# Nanobody replacements against a DUF3846 protein

The target is a DUF3846 domain-containing protein from Muribaculaceae, possibly a single domain of it. The site combines a largely hydrophobic helix with nearby strands, loops and the start of the chain.

Target sequence: MKLLPDKAYLIKENGEICQIKPGNGTDFVLEEVQWYVAGFIEVVRLNNQQIMIVDEEGKFNKGHNVFATAIADLNNAIRGNDYIAGDAVICPSAMFR

Starting nanobody (VHH) binder: EVQLLESGGGEVQPGGSLRLSCAASGFTGVSYYMHWYRQAPGKQREWVSTIAISGGINYAESVKGRFTISRDNAKNTLYLQMSSLRAEDTAVYYCARLSSDPGVEVVWGQGTLVTVKP

Backbone model:
Amino acid sequence: MKLLPDKAYLIKENGEICQIKPGNGTDFVLEEVQWYVAGFIEVVRLNNQQIMIVDEEGKFNKGHNVFATAIADLNNAIRGNDYIAGDAVICPSAMFR
Amino acid sequence: EVQLLESGGGEVQPGGSLRLSCAASGFTGVSYYMHWYRQAPGKQREWVSTIAISGGINYAESVKGRFTISRDNAKNTLYLQMSSLRAEDTAVYYCARLSSDPGVEVVWGQGTLVTVKP
């Protein structure tokens, strides 16, 4: 499966990856992304065009998301000992503010 | 196109050992992560172990100390040495490769069944 840079994806803790779309057809509202990550959000910039949205408190109460962590690391978006916890959303920056 | 083929699964007694292999073909030497996941009957797929391109290794708590991930880059093969096997280790084991050149790509193998007899 190849992730397209203009599409949005839900990266689940179990390694499942689902393409997702904003409910309004253009951009995610805050409550949508909070629903996907099951918490208040933190934004991790992957590159000039894409972001990752994660639970800001995920490290306290959720498991290690190995795929999301690998994606963030491969984009140099996190330090080598940092990690992503919980389900994560990847989308174009234009799809969220 | 990258393809992954797992092998080495089978039946084993509790306390026994198995070595799983994941042969990779068709990839071009880009930056990547290699992973083992497993899925027990009627359960969600769960992460087991990862080896990063840097050689950094991580394990799920449930397998730490019993399983060892390794890689032979010359053969493009990932291994999972399993020891002290328990009934709860019964699952289909999958290898996965995650790369980012070009773009993010995830490839899964077909899986190999490990059965730990009660």

All structures and outcomes are computed rather than measured, with each effect coming from a comparison of predicted interfaces. Each candidate is built from and compared with the reference, the best design so far. Numbering is sequential along each chain and follows no antibody scheme.

## Y33F/A96W

What does Y33F/A96W do to binding? Predicted binding becomes much weaker.

In CDR1, binder Tyr33 rests against target Ala70, Asp73 and Leu74 and hydrogen-bonds to Asp73. In CDR3, Ala96 touches target Phe67. Phenylalanine lacks the hydroxyl and tryptophan adds considerable bulk, so either could be responsible, but the candidate cannot be placed reliably. The start remains the reference.

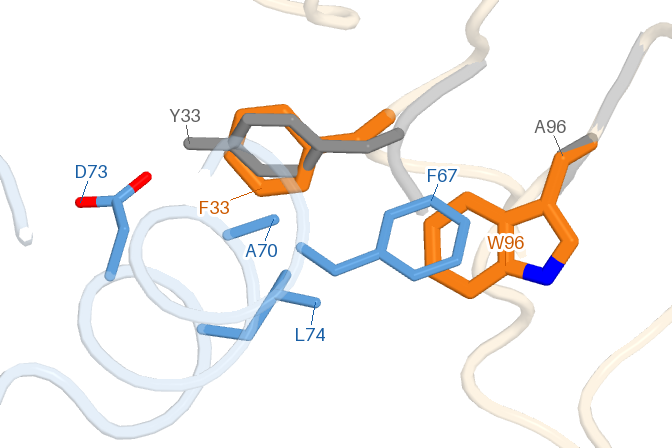
Y33F/A96W is laid onto the earlier pose, with old side chains gray, new ones orange, and target Phe67, Ala70, Asp73 and Leu74 blue. In every panel, a dashed line is a polar contact in that particular model; a bond that most other predictions lack is treated as absent in the text.

## S100M/V104K

Is S100M/V104K beneficial, detrimental or neutral? It is predicted to be strongly detrimental.

In CDR3, Ser100 meets target Leu74, while Val104 lies against target Leu3 and Ile71 and shares a backbone hydrogen bond with Leu3. A charge among these hydrophobic groups may be costly, though the new pose is uncertain and the replacements are not tested apart. Neither is kept.

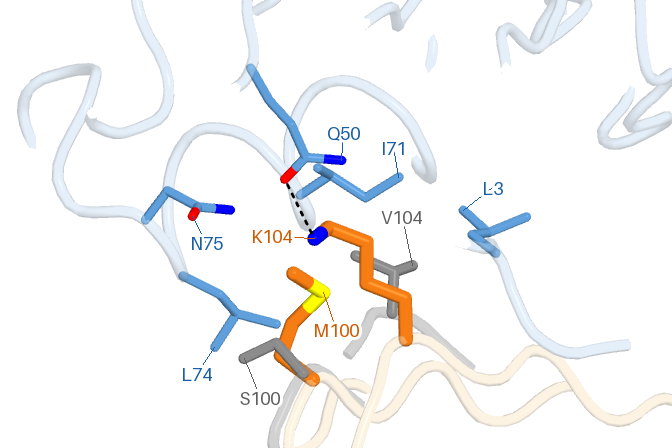
S100M/V104K is shown with target Leu3, Gln50, Ile71, Leu74 and Asn75.

## V106M

Should the V106M candidate bind worse than the reference? Yes, it is expected to bind worse.

Val106 in CDR3 hydrogen-bonds through its backbone to target Met1 and fits against target Ile17 and Phe67. Longer, more flexible methionine may suit this spot less well than compact valine, although there is no dependable pose to confirm it. Valine stays.

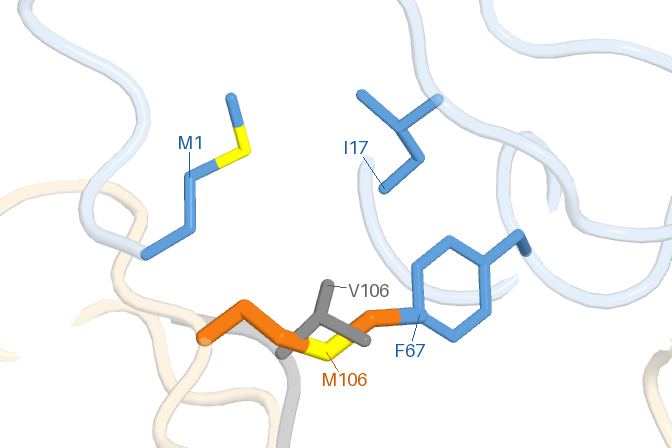
V106M is shown with target Met1, Ile17 and Phe67.

## S100I

Would the S100I candidate outcompete the reference for the target? Yes, the prediction is that it would.

Both side chains contact target Leu74. Serine offers it a small polar group, whereas isoleucine offers a branched hydrocarbon surface, which probably buries the leucine better. S100I is carried forward.

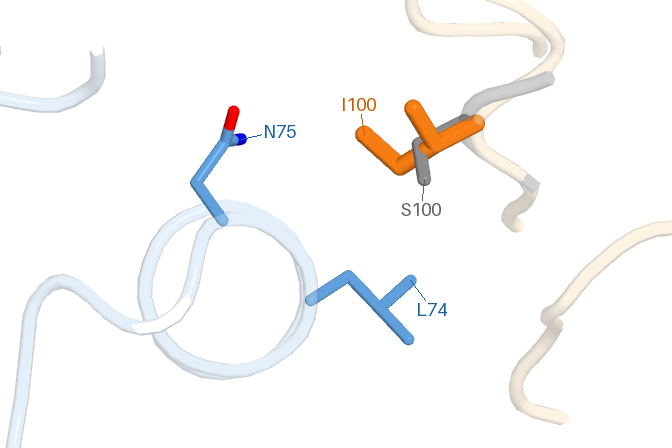
S100I is shown beside target Leu74 and Asn75.

## S31W/Y32L

Is S31W/Y32L bad news for binding? Yes, modelled binding weakens.

Ser31 and Tyr32 in CDR1 only graze target Leu74. The new Leu32 makes firmer contact with it, while Trp31 finds no lasting partner. These contacts do not explain the decline, and the pair is set aside.

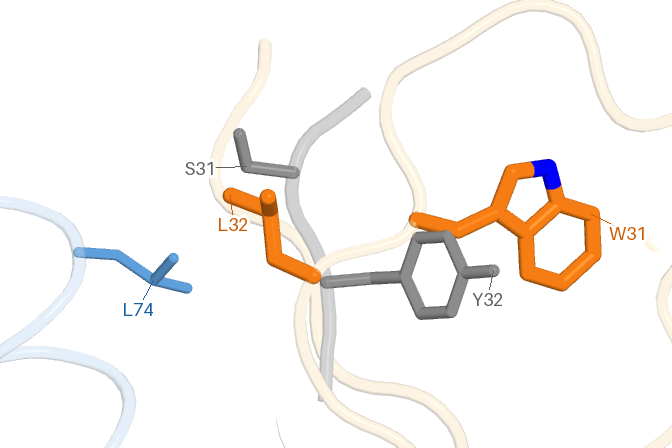
S31W/Y32L is shown with target Leu74.

## G103V

What consequence does G103V have for binding? Predicted binding becomes stronger.

Gly103 in CDR3 has no stable contact, but valine reaches target Lys2 and Pro5. Covering the proline ring and the lysine's carbon chain plausibly outweighs the contact lost between binder Trp108 and target Gly15. G103V joins S100I in the reference.

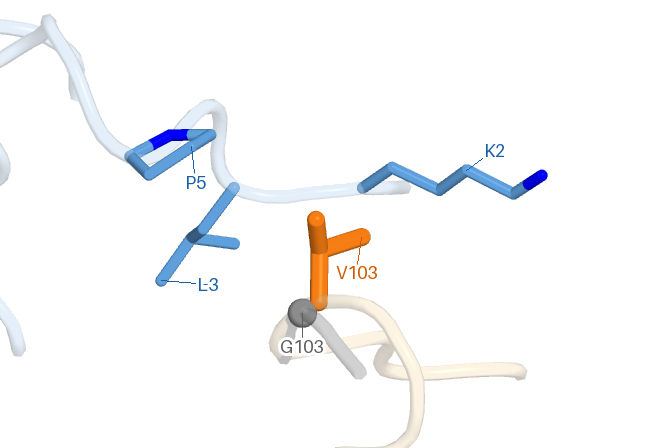
G103V is shown with target Lys2, Leu3 and Pro5.

## V106W

Which word fits V106W: beneficial, detrimental or neutral? Detrimental, by a large computed margin.

Tryptophan keeps the backbone bond to target Met1 and lies against Met1, Leu3 and Ile17, but gives up Phe67. Binder His35 also loses target Val66, and binder Tyr37 loses target Gly15. The large ring seems to unsettle the surrounding interface, so Val106 is retained.

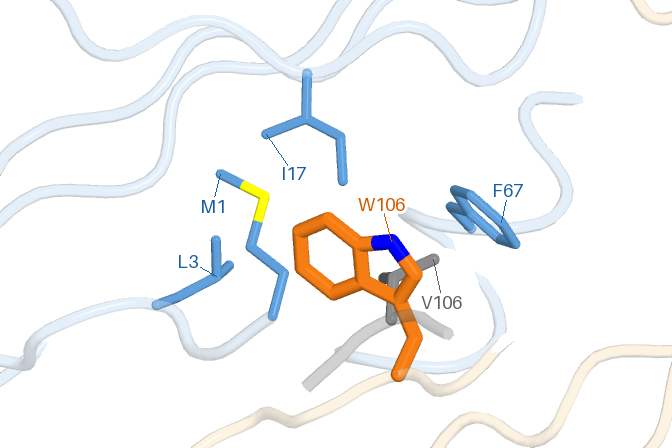
V106W is shown among target Met1, Leu3, Ile17 and Phe67.

## I53N/V104I

Should I53N/V104I leave the binder worse off than the reference? No, it is predicted to bind better.

Binder Ile104 preserves valine's backbone bond and its contacts with target Leu3 and Ile71, and extends to target Ile90. In CDR2, neither Ile53 nor Asn53 engages the target consistently. Fuller hydrophobic packing is a tempting explanation, but this comparison cannot assign credit to either replacement. Both are carried forward.

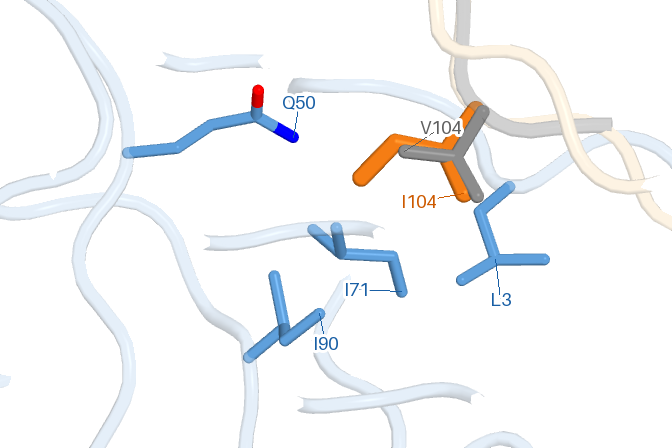
V104I is shown with target Leu3, Gln50, Ile71 and Ile90.

## G29V

Would the G29V candidate beat the reference to the target? Probably not, as they are evenly matched in the prediction.

This CDR1 position has no persistent target contact with either residue. Elsewhere, binder Tyr37 and Thr50 gain target Gly15 and Val66 respectively, while binder Leu98 loses target Phe67, with no evident net effect. Gly29 stays.

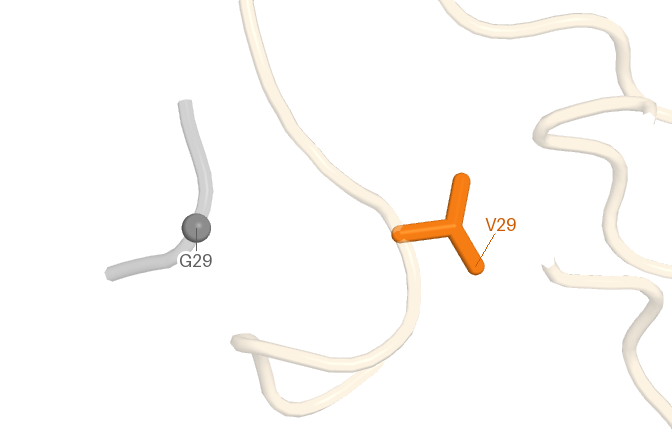
G29V is shown with the old binder laid onto the new pose and no target residue near enough to draw.

## S99W

Does S99W spell trouble for binding? No, it is predicted to be neither good nor bad.

Serine and tryptophan at this CDR3 position both just brush target Leu74. Added hydrophobic bulk apparently brings little when it does not settle against the target. The reference is unchanged.

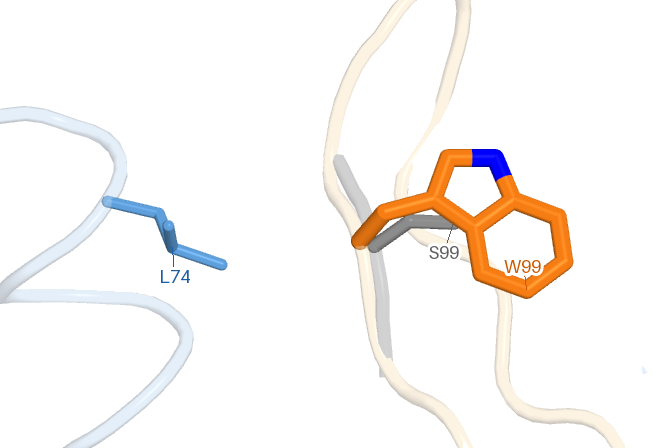
S99W is shown near target Leu74.

## I100Y/V103G

How does I100Y/V103G affect binding? Computed binding becomes far weaker.

Binder Ile100 by now touches target Leu74 and Asn75. Tyrosine keeps both contacts and adds hydrogen bonds to target Asn47 and Asn75. However, binder Gly103 gives up target Lys2 and Pro5, and binder Ile104 loses target Ile90. Undoing the favorable G103V probably contributes, while tyrosine's own effect is unknown. Its new hydrogen bonds do not rescue the pair, which is dropped.

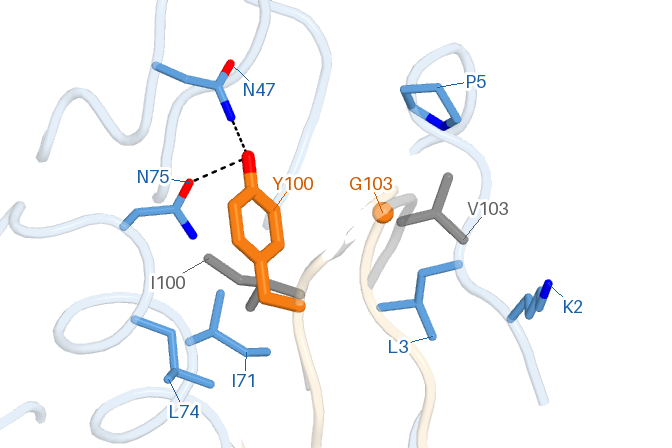
I100Y/V103G is shown with target residues including Lys2, Pro5, Asn47, Leu74 and Asn75.

## H35Y

Does H35Y count as beneficial, detrimental or neutral? It is predicted to be beneficial.

His35 in CDR1 touches target Phe67. Tyrosine contacts both Val66 and Phe67 on the target helix and hydrogen-bonds to the backbone of Val66. Its greater reach likely lets the ring cover hydrophobic surface while the hydroxyl finds a polar partner. Binder Asn53 also comes against target Leu74. H35Y enters the reference.

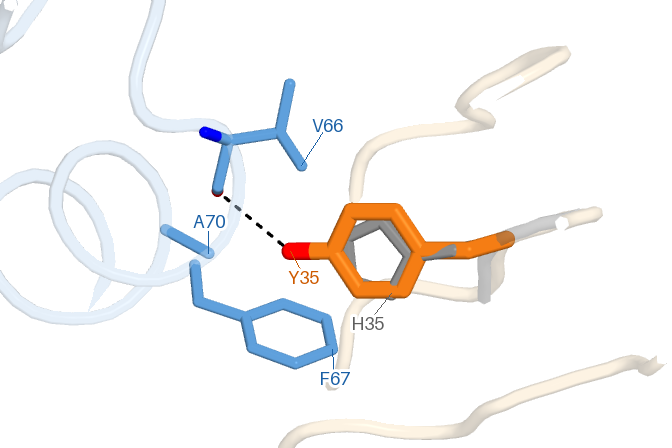
H35Y is shown with target Val66, Phe67 and Ala70.

## Y33I

Is the Y33I candidate expected to bind worse than the reference? Yes, it is predicted to bind much worse.

Isoleucine still meets target Ala70 and Leu74, but loses both the packing and the hydrogen bond with Asp73. The bond from binder Tyr35 to target Val66 also disappears, as does binder Asn53's contact with Leu74. Hydrophobicity alone seems insufficient beside the aspartate, so Tyr33 stays.

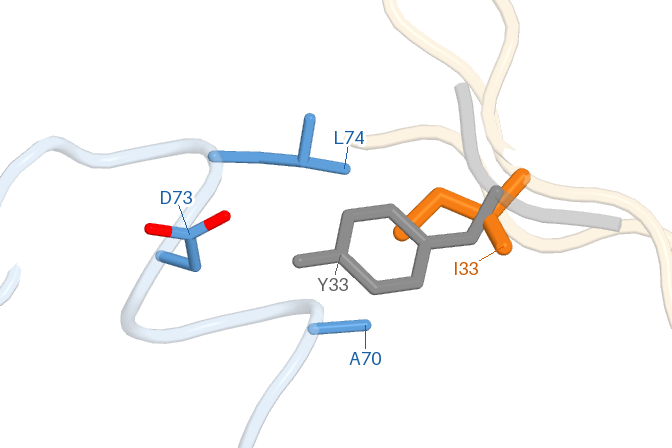
Y33I is shown with target Ala70, Asp73 and Leu74.

## L98W

Would the L98W candidate win a contest with the reference for the target? No, it is predicted to lose heavily.

Leu98 in CDR3 nestles against target Phe67, Ala70 and Ile71. Tryptophan leaves Ala70 and reaches target Leu3 and Ile17, while binder Val106 loses its hold on Phe67. The ring may intrude on space that its neighbor already uses well. Leucine is retained.

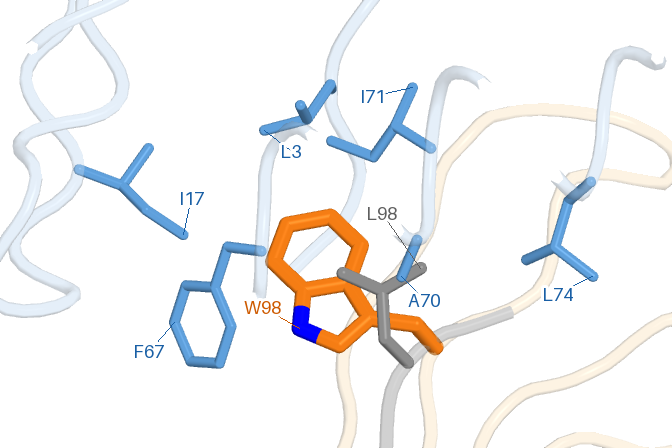
L98W is shown among target Leu3, Ile17, Phe67, Ala70, Ile71 and Leu74.

## Y32F

Is Y32F bad news for the binder? No, predicted binding is about the same.

Either ring only skims target Leu74. Unlike its neighbor Tyr33, binder Tyr32 makes no hydrogen bond to the target, which may be why its hydroxyl is dispensable. The reference keeps Tyr32.

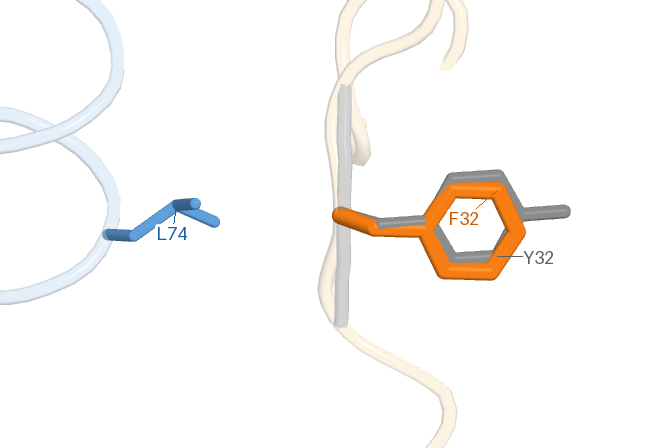
Y32F is shown near target Leu74.

## I104F

What happens to binding with I104F? Modelled binding becomes much weaker.

Phenylalanine preserves the backbone bond and the contacts with target Leu3 and Ile71, but trades target Ile90 for Asn75, which binder Ile100 then loses. A broad, flat ring probably fits this space less well than a branched aliphatic side chain. Ile104 stays.

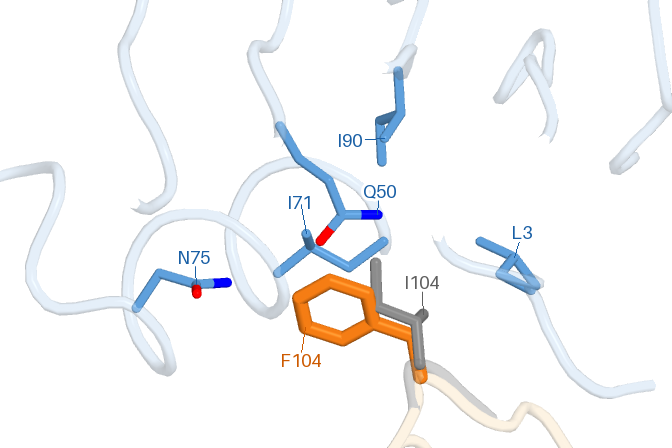
I104F is shown with target Leu3, Gln50, Ile71, Asn75 and Ile90.

## A96M/V106I

Is A96M/V106I best called beneficial, detrimental or neutral? The prediction makes it strongly detrimental.

Binder Ala96 now only grazes target Phe67, and methionine makes fuller contact. Binder Ile106 keeps the backbone bond to target Met1 but loses Ile17 and Phe67. Enlarging both residues may crowd the area around Phe67, though neither can be blamed alone. Neither is adopted.

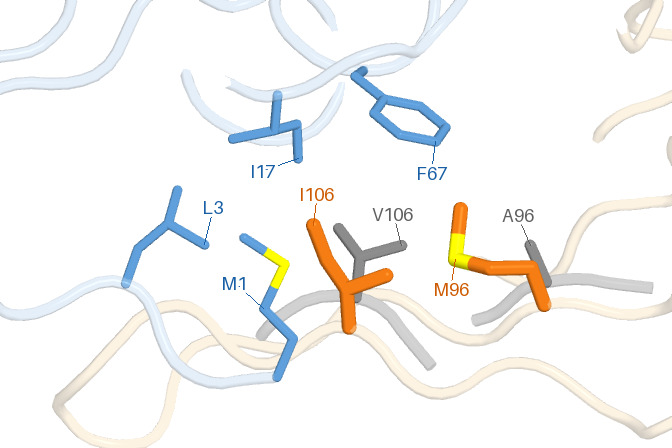
A96M/V106I is shown with target Met1, Leu3, Ile17 and Phe67.

## I104V

Would the I104V candidate outcompete the reference? Plausibly not, since their predicted binding is much alike.

Valine loses target Ile90 but retains Leu3, Ile71 and the backbone bond. The Ile90 contact therefore looks dispensable in this background, which cautions against crediting V104I alone for the earlier gain from I53N/V104I. The reference keeps isoleucine.

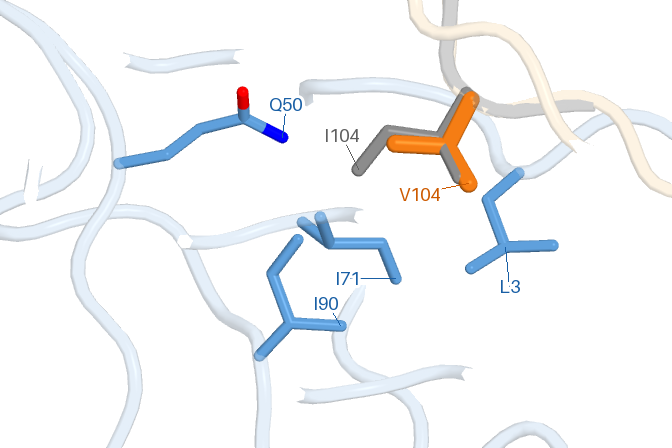
I104V is shown with target Leu3, Gln50, Ile71 and Ile90.

## E105T

Should the E105T candidate bind less well than the reference? No, it is expected to bind about equally well.

Glutamate and threonine at this CDR3 position both lie against target Lys2. Removing the negative charge makes little difference, suggesting that attraction to this lysine contributes little. Glu105 remains.

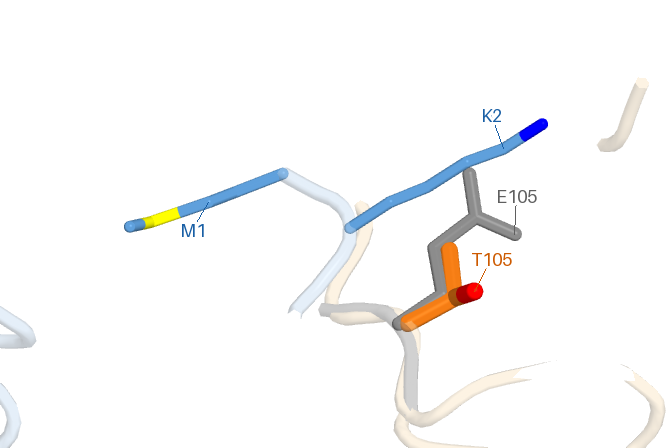
E105T is shown beside target Met1 and Lys2.

## The resulting design

The best design overall carries H35Y/I53N/S100I/G103V/V104I. It is predicted to bind far better than the start, and its interface is modelled with confidence.

Final sequence: EVQLLESGGGEVQPGGSLRLSCAASGFTGVSYYMYWYRQAPGKQREWVSTIANSGGINYAESVKGRFTISRDNAKNTLYLQMSSLRAEDTAVYYCARLSIDPVIEVVWGQGTLVTVKP

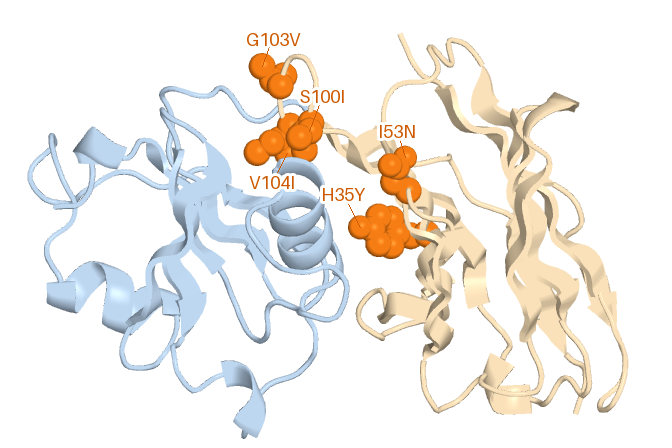
The whole final complex shows the target in pale blue and the binder in pale orange, with side chains that differ from the start as orange spheres.

## What this target wants from a binder

Along the target helix, the predictions favor hydrophobic coverage with well-placed hydrogen bonds. Binder Tyr33 bonds to target Asp73, and binder Tyr35 to the backbone of target Val66. Leucine suits binder position 98, over target Phe67, Ala70 and Ile71, and isoleucine suits position 100, against target Leu74. The binder's framework residues Tyr37, Trp47 and Trp108 also touch this helix, although no candidate replaces them.

At the start of the target chain, the predictions favor compact, branched side chains in CDR3: valine at 103, isoleucine or valine at 104, and valine at 106. The backbones of the last two positions pair with target Leu3 and Met1. Binder positions 29, 32, 99 and 105 each tolerate the single replacement tried, without gain.

The predictions argue against exchanging binder Tyr33 for an aliphatic residue, placing aromatic rings at 98, 104 or 106, and lengthening Val106. Side chains that fit this surface without disturbing their neighbors are favored over those that simply add bulk.